Mutating a minibinder against a Prochlorococcus DUF1330 protein

The target, a DUF1330 domain-containing protein from Prochlorococcus: MRKILIPLLLALSLPTSVNASGFWLLITTVKKPVAFKEYVQEFKPWLKSVGGSLVMKDSEPQIVEGRGGELSVVISFPSKQAAIDAYNSPEYQELTKKRWASTKKTNLIIMGLNK

The starting binder, 74 residues long: SLQMTRMQKQMVQMQMDQYFEQVGKIEEPIDKMSDGKRKAERKAILKQFFVYTDQLDPLEAQEALLEAEEAANQ

The target's site combines a helical stretch (P33 to K37, V40, Q41, K44), strand residues V30, K57 and E70, and loop residues K31, K32, S59, E60 and K104. The binder meets it with two helices. All structures and binding effects here are computed rather than measured, so they may be mistaken. Each candidate carries one mutation and is compared with the running best, initially the starting binder.

Problem. Binder E60 forms a salt bridge with target K44. What does E60→D do?

Solution. Predicted affinity is about the same, and the mutation is not kept. The shorter aspartate makes no lasting contact, which suggests that this bridge contributes little.

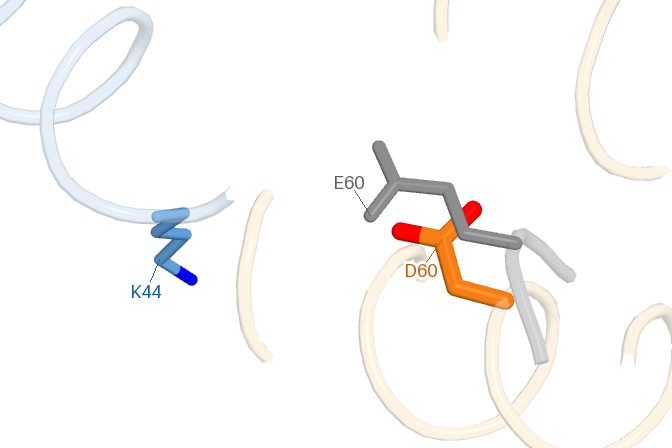
Binder E60→D beside target K44, with the old side chain gray, the new one orange and target residues blue. The close-ups each come from a single predicted structure, whose polar contacts are dashed; the discussion ignores those that don't recur across predictions.

Problem. Binder F49, on the second helix, rests against target F36, K37 and V40. How does F49→L fare?

Solution. The running best stands, since predicted affinity hardly moves. Leucine reaches the same residues, so a nonpolar side chain seems sufficient without a ring.

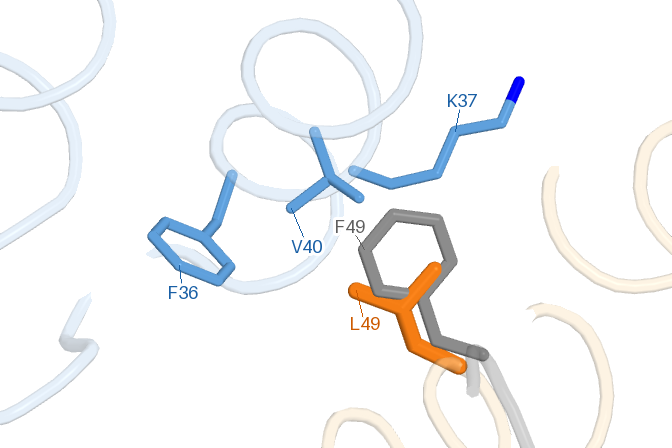
Binder F49→L with target F36, K37 and V40.

Problem. Binder F50 lies against target K57, S59 and L71. What follows from F50→K?

Solution. Predicted affinity falls, and the candidate is dropped. Lysine only grazes target K57 and S59, and binder L46 loses target F36, although binder T53 and D57 gain polar contacts with target K57. A positive charge beside that lysine may be unfavorable.

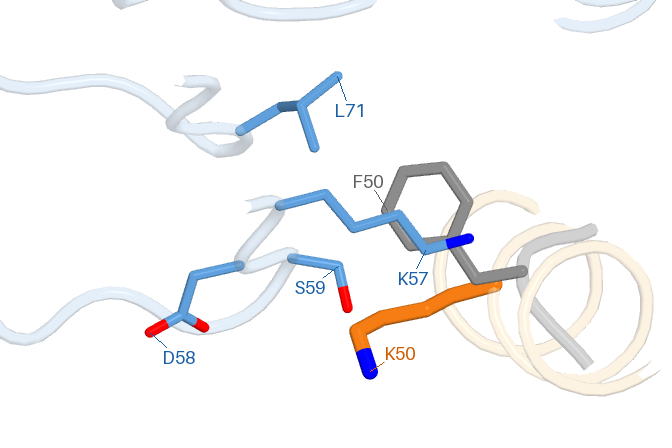
Binder F50→K with target K57, D58, S59 and L71.

Problem. What if binder F50, with the same neighbors, is mutated F50→G?

Solution. Predicted affinity rises, making this the running best. Glycine scarcely meets target K57, but binder T53 hydrogen-bonds to it and binder K39 reaches target E70. Binder R42 loses its bonds to target V30 and E70. Removing bulk without adding charge may let the helix settle better. The T53 bond alone cannot explain the gain, since it also appears with lysine.

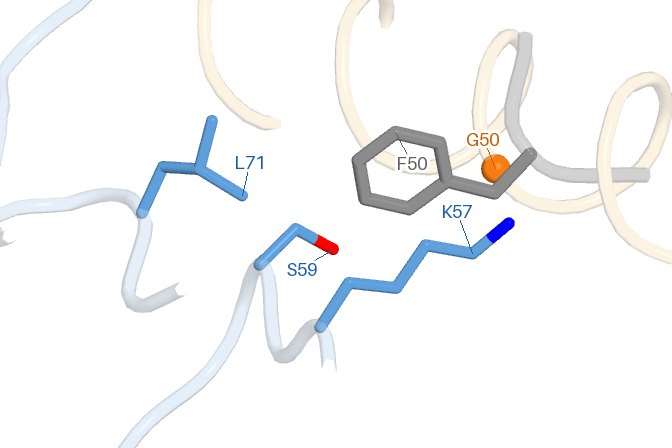
Binder F50→G with target K57, S59 and L71.

Problem. On the first helix, binder F20 covers target P33, V34 and K37. What is the effect of F20→L?

Solution. Predicted affinity falls sharply, so phenylalanine stays. The complex can no longer be modelled reliably, leaving leucine's contacts unknown. The broad ring may be needed to anchor this helix.

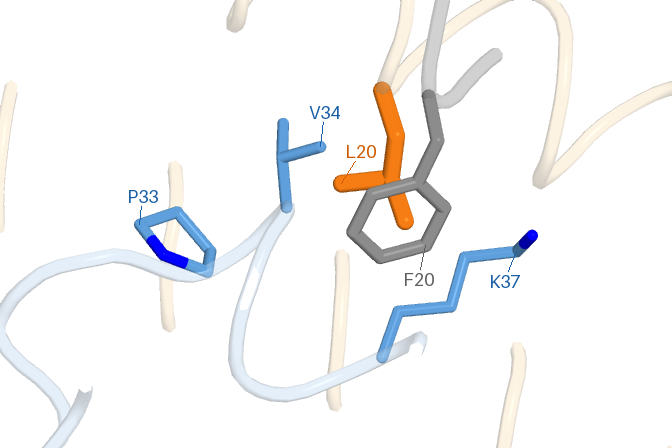
Binder F20→L with target P33, V34 and K37.

Problem. Binder R42 now touches target K31 and hydrogen-bonds to its backbone, close to the like charge of target K104. How does R42→K compare?

Solution. The candidate is set aside because predicted affinity falls. Lysine bonds to the backbone of target V30 and pairs with target E70, while binder K39 loses its contact with E70. These contacts do not clearly explain the decline, but a new salt bridge evidently guarantees no gain.

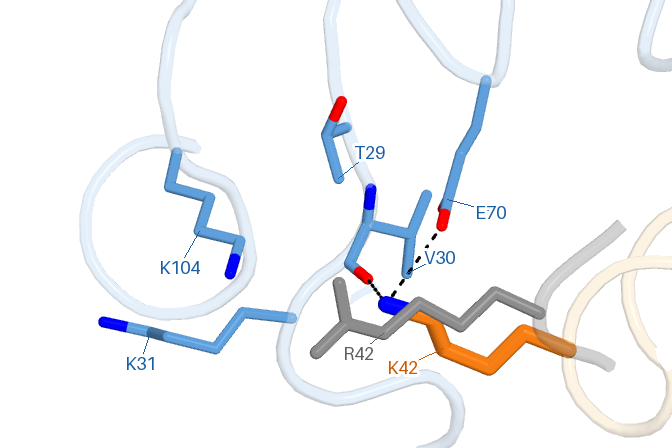
Binder R42→K with target T29, V30, K31, E70 and K104.

Problem. Binder K47 makes a salt bridge with target E60. What happens with K47→R?

Solution. Predicted affinity holds level, and lysine is retained. Arginine preserves the bridge, though binder K39 slips off target E70. Either positive side chain appears to serve.

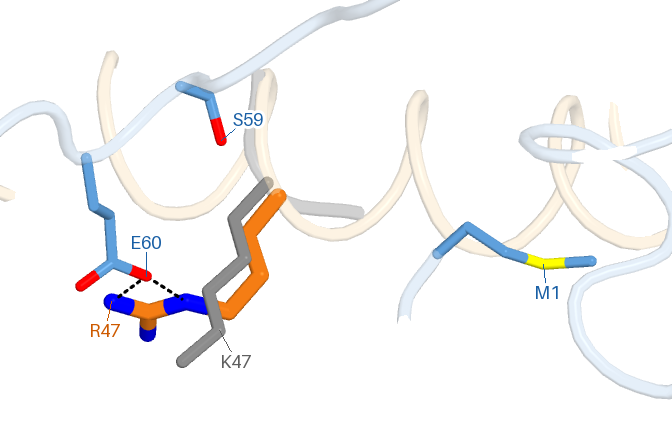
Binder K47→R with target M1, S59 and E60.

Problem. Binder K39 leans against target E70. Does K39→R change anything?

Solution. There is little change in predicted affinity, so the mutation is not adopted. Arginine forms a salt bridge with E70, but the attraction may be offset by the cost of shedding water from both charges.

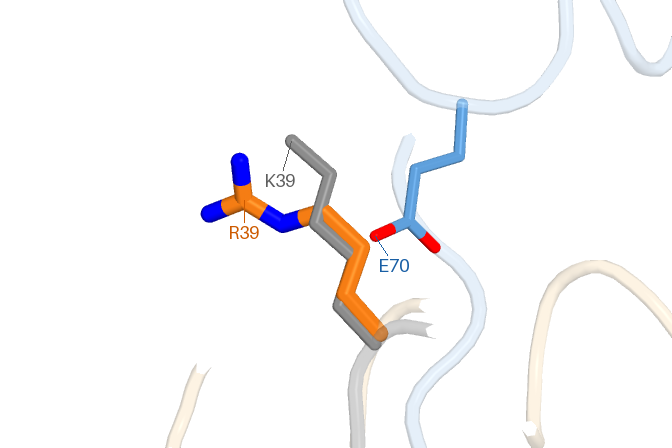
Binder K39→R with target E70.

Problem. Binder L46 sits against target V30. What comes of L46→M?

Solution. Predicted affinity is essentially unchanged, and leucine remains. Methionine touches target V30 and F36, and binder K39 pairs with target E70, while binder E27 loses target P33. A flexible nonpolar chain seems to fit about as well.

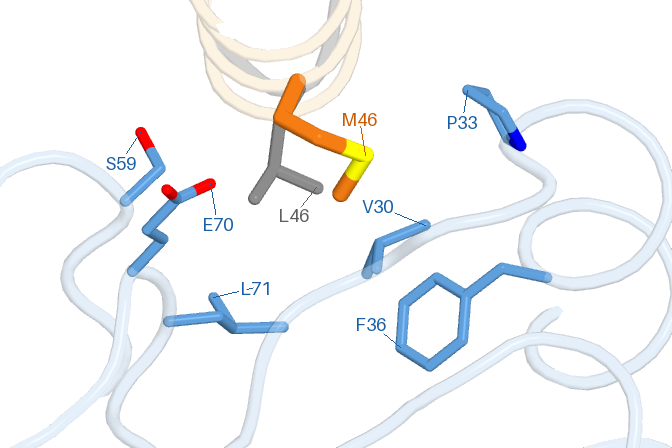
Binder L46→M with target V30, P33, F36, S59, E70 and L71.

Problem. Take binder L46 again, against target V30. What does L46→F do?

Solution. Predicted affinity falls a long way, and the candidate is discarded. The ring touches target V30, S59 and E70, and binder R42 gains target P33. However, binder F20, V23 and K39 lose contact with target P33, V34 and E70, respectively. The rigid ring probably wedges the binder out of position.

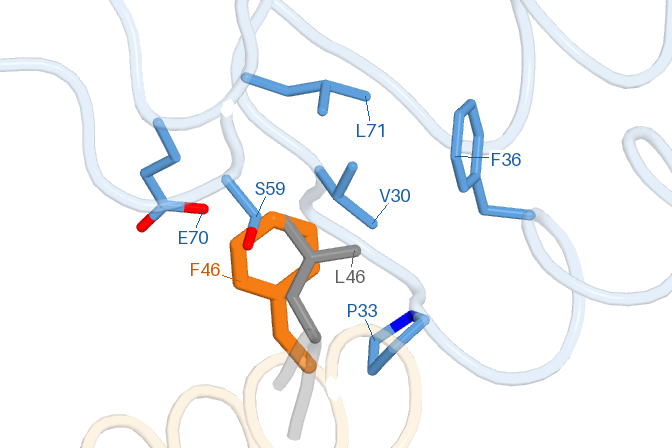
Binder L46→F with target V30, P33, F36, S59, E70 and L71.

Problem. Binder D54 is salt-bridged to target K57. How does D54→Q fare?

Solution. A large fall in predicted affinity keeps aspartate in place. Neutral glutamine finds no stable partner, suggesting that this charge pair matters far more than the one made by binder E60.

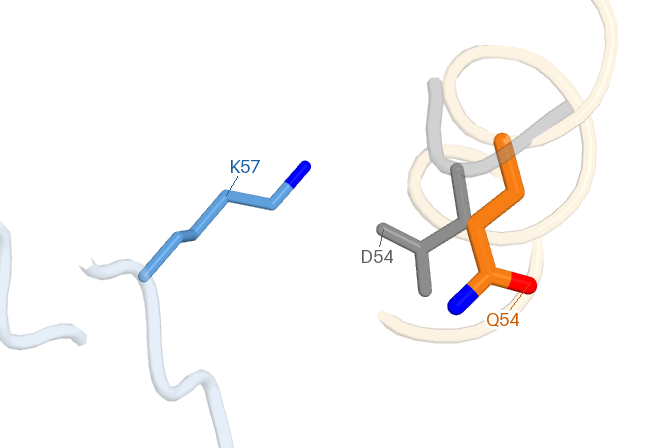
Binder D54→Q with target K57.

Problem. Binder R42 still touches target K31 and bonds to its backbone, near target K104. What follows from R42→M?

Solution. Predicted affinity rises, and the mutation joins F50→G in the running best. Methionine nestles against target V30 and P33, and binder V23 also reaches P33. Binder R38 now pairs with target E70, though it lies near target K104. This spot likely suits a nonpolar chain better than arginine or lysine, and R38's new bridge may contribute.

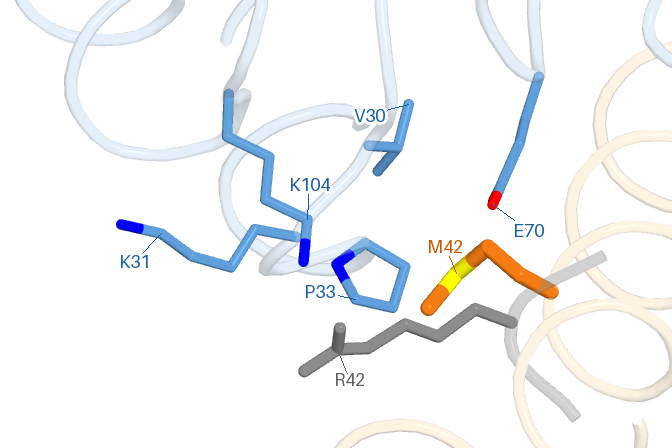
Binder R42→M with target V30, K31, P33, E70 and K104.

Problem. Binder Q22, on the first helix, has no regular contact with the target. What is the effect of Q22→M?

Solution. Predicted affinity stays where it is, as does the running best. Methionine also stays clear of the target, so its nonpolar surface presumably has nothing to bury against.

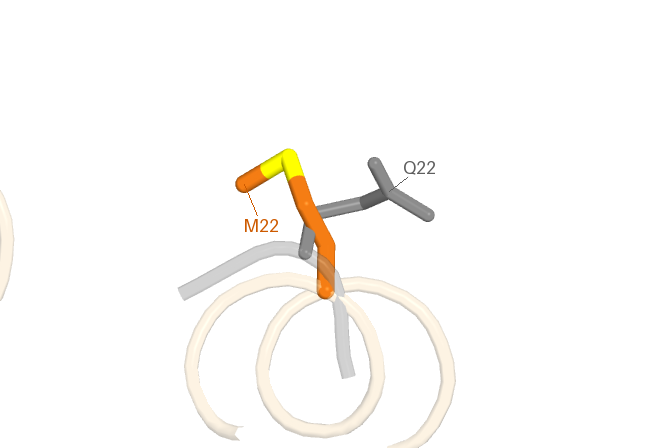
Binder Q22→M, with no target residue close enough to draw.

Problem. Binder Q13, also on the first helix, just brushes target Q41. How does Q13→S compare?

Solution. With predicted affinity much the same, the mutation is left behind. Serine loses the faint contact, which apparently counts for little.

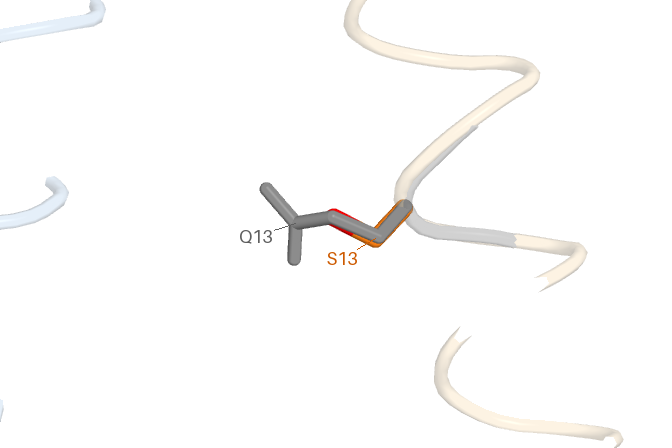
Binder Q13→S, with the old binder laid onto the new pose and no target residue close enough to draw.

Problem. Binder R38 bridges to target E70 and lies near target K104. What happens with R38→K?

Solution. Predicted affinity falls, so arginine stays. Lysine holds no lasting contact, and binder L46 loses target F36. Charge alone seems insufficient, perhaps because arginine's longer reach and forked tip are needed to engage E70.

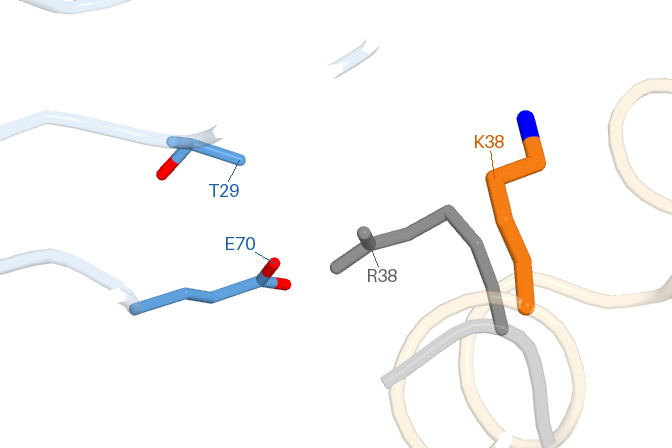
Binder R38→K with target T29 and E70.

Problem. Binder K43 rests against target E60. What does K43→A do?

Solution. Predicted affinity shows no real shift, and the running best is unchanged. Alanine still touches target E60, and binder R38 is no longer close to target K104. The lysine's charge appears dispensable.

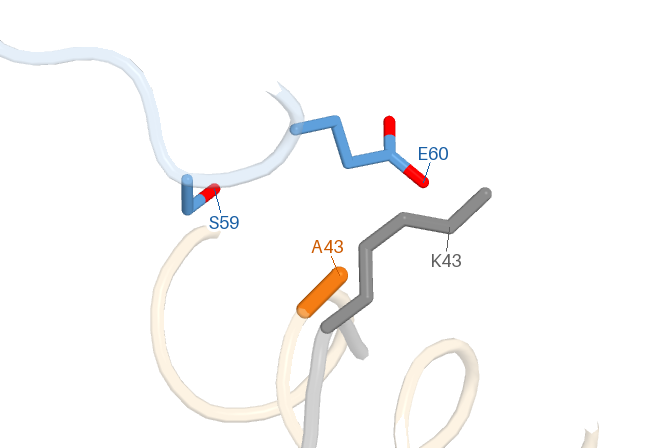
Binder K43→A with target S59 and E60.

Problem. Return to binder R38, paired with target E70 near target K104. What comes of R38→Q?

Solution. Predicted affinity falls, and the candidate is not kept. Glutamine makes no persistent contact. As with lysine, the bridge is gone, and its loss probably outweighs any relief from repulsion by K104.

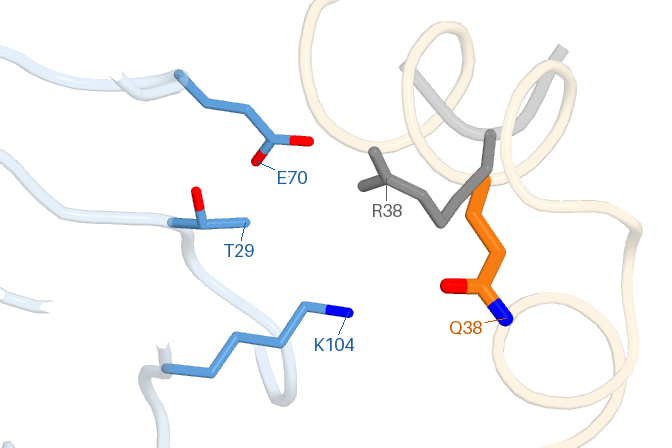
Binder R38→Q with target T29, E70 and K104.

The best design overall carries F50→G and R42→M. Its interface is modelled with confidence, and its predicted affinity is far above that of the starting binder.

Its sequence: SLQMTRMQKQMVQMQMDQYFEQVGKIEEPIDKMSDGKRKAEMKAILKQFGVYTDQLDPLEAQEALLEAEEAANQ

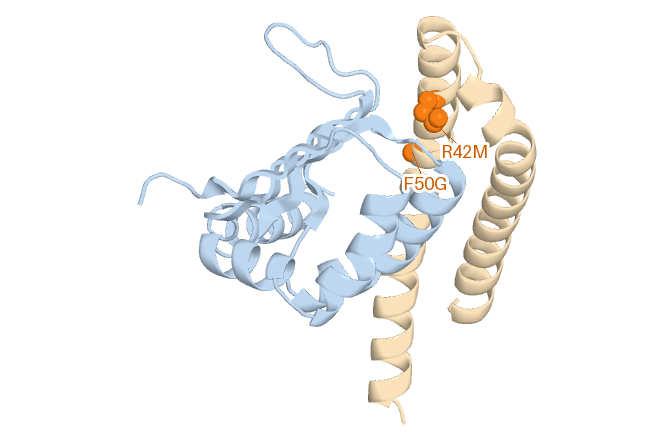
The final complex, with the target pale blue, the binder pale orange and the side chains that differ from the start as orange spheres.

Against this target, the predictions favor nonpolar cover over the patch running from V30 to V40. On the binder, that means phenylalanine at 20, methionine at 42, leucine or methionine at 46, and phenylalanine or leucine at 49. Binder M16, D17, V23, E27 and I45 also meet this region, though their importance is untested. At binder position 50, glycine is preferred to phenylalanine or lysine.

The predictions also favor two particular charge pairs: binder D54 with target K57, and binder R38 with target E70. Binder positions 13, 22, 39, 43, 47 and 60 tolerate the replacements tried. The changes to avoid in the binder are shrinking F20 to leucine, putting an aromatic ring at 46, neutralizing D54, placing lysine at 42 or 50, and exchanging R38 for lysine or glutamine.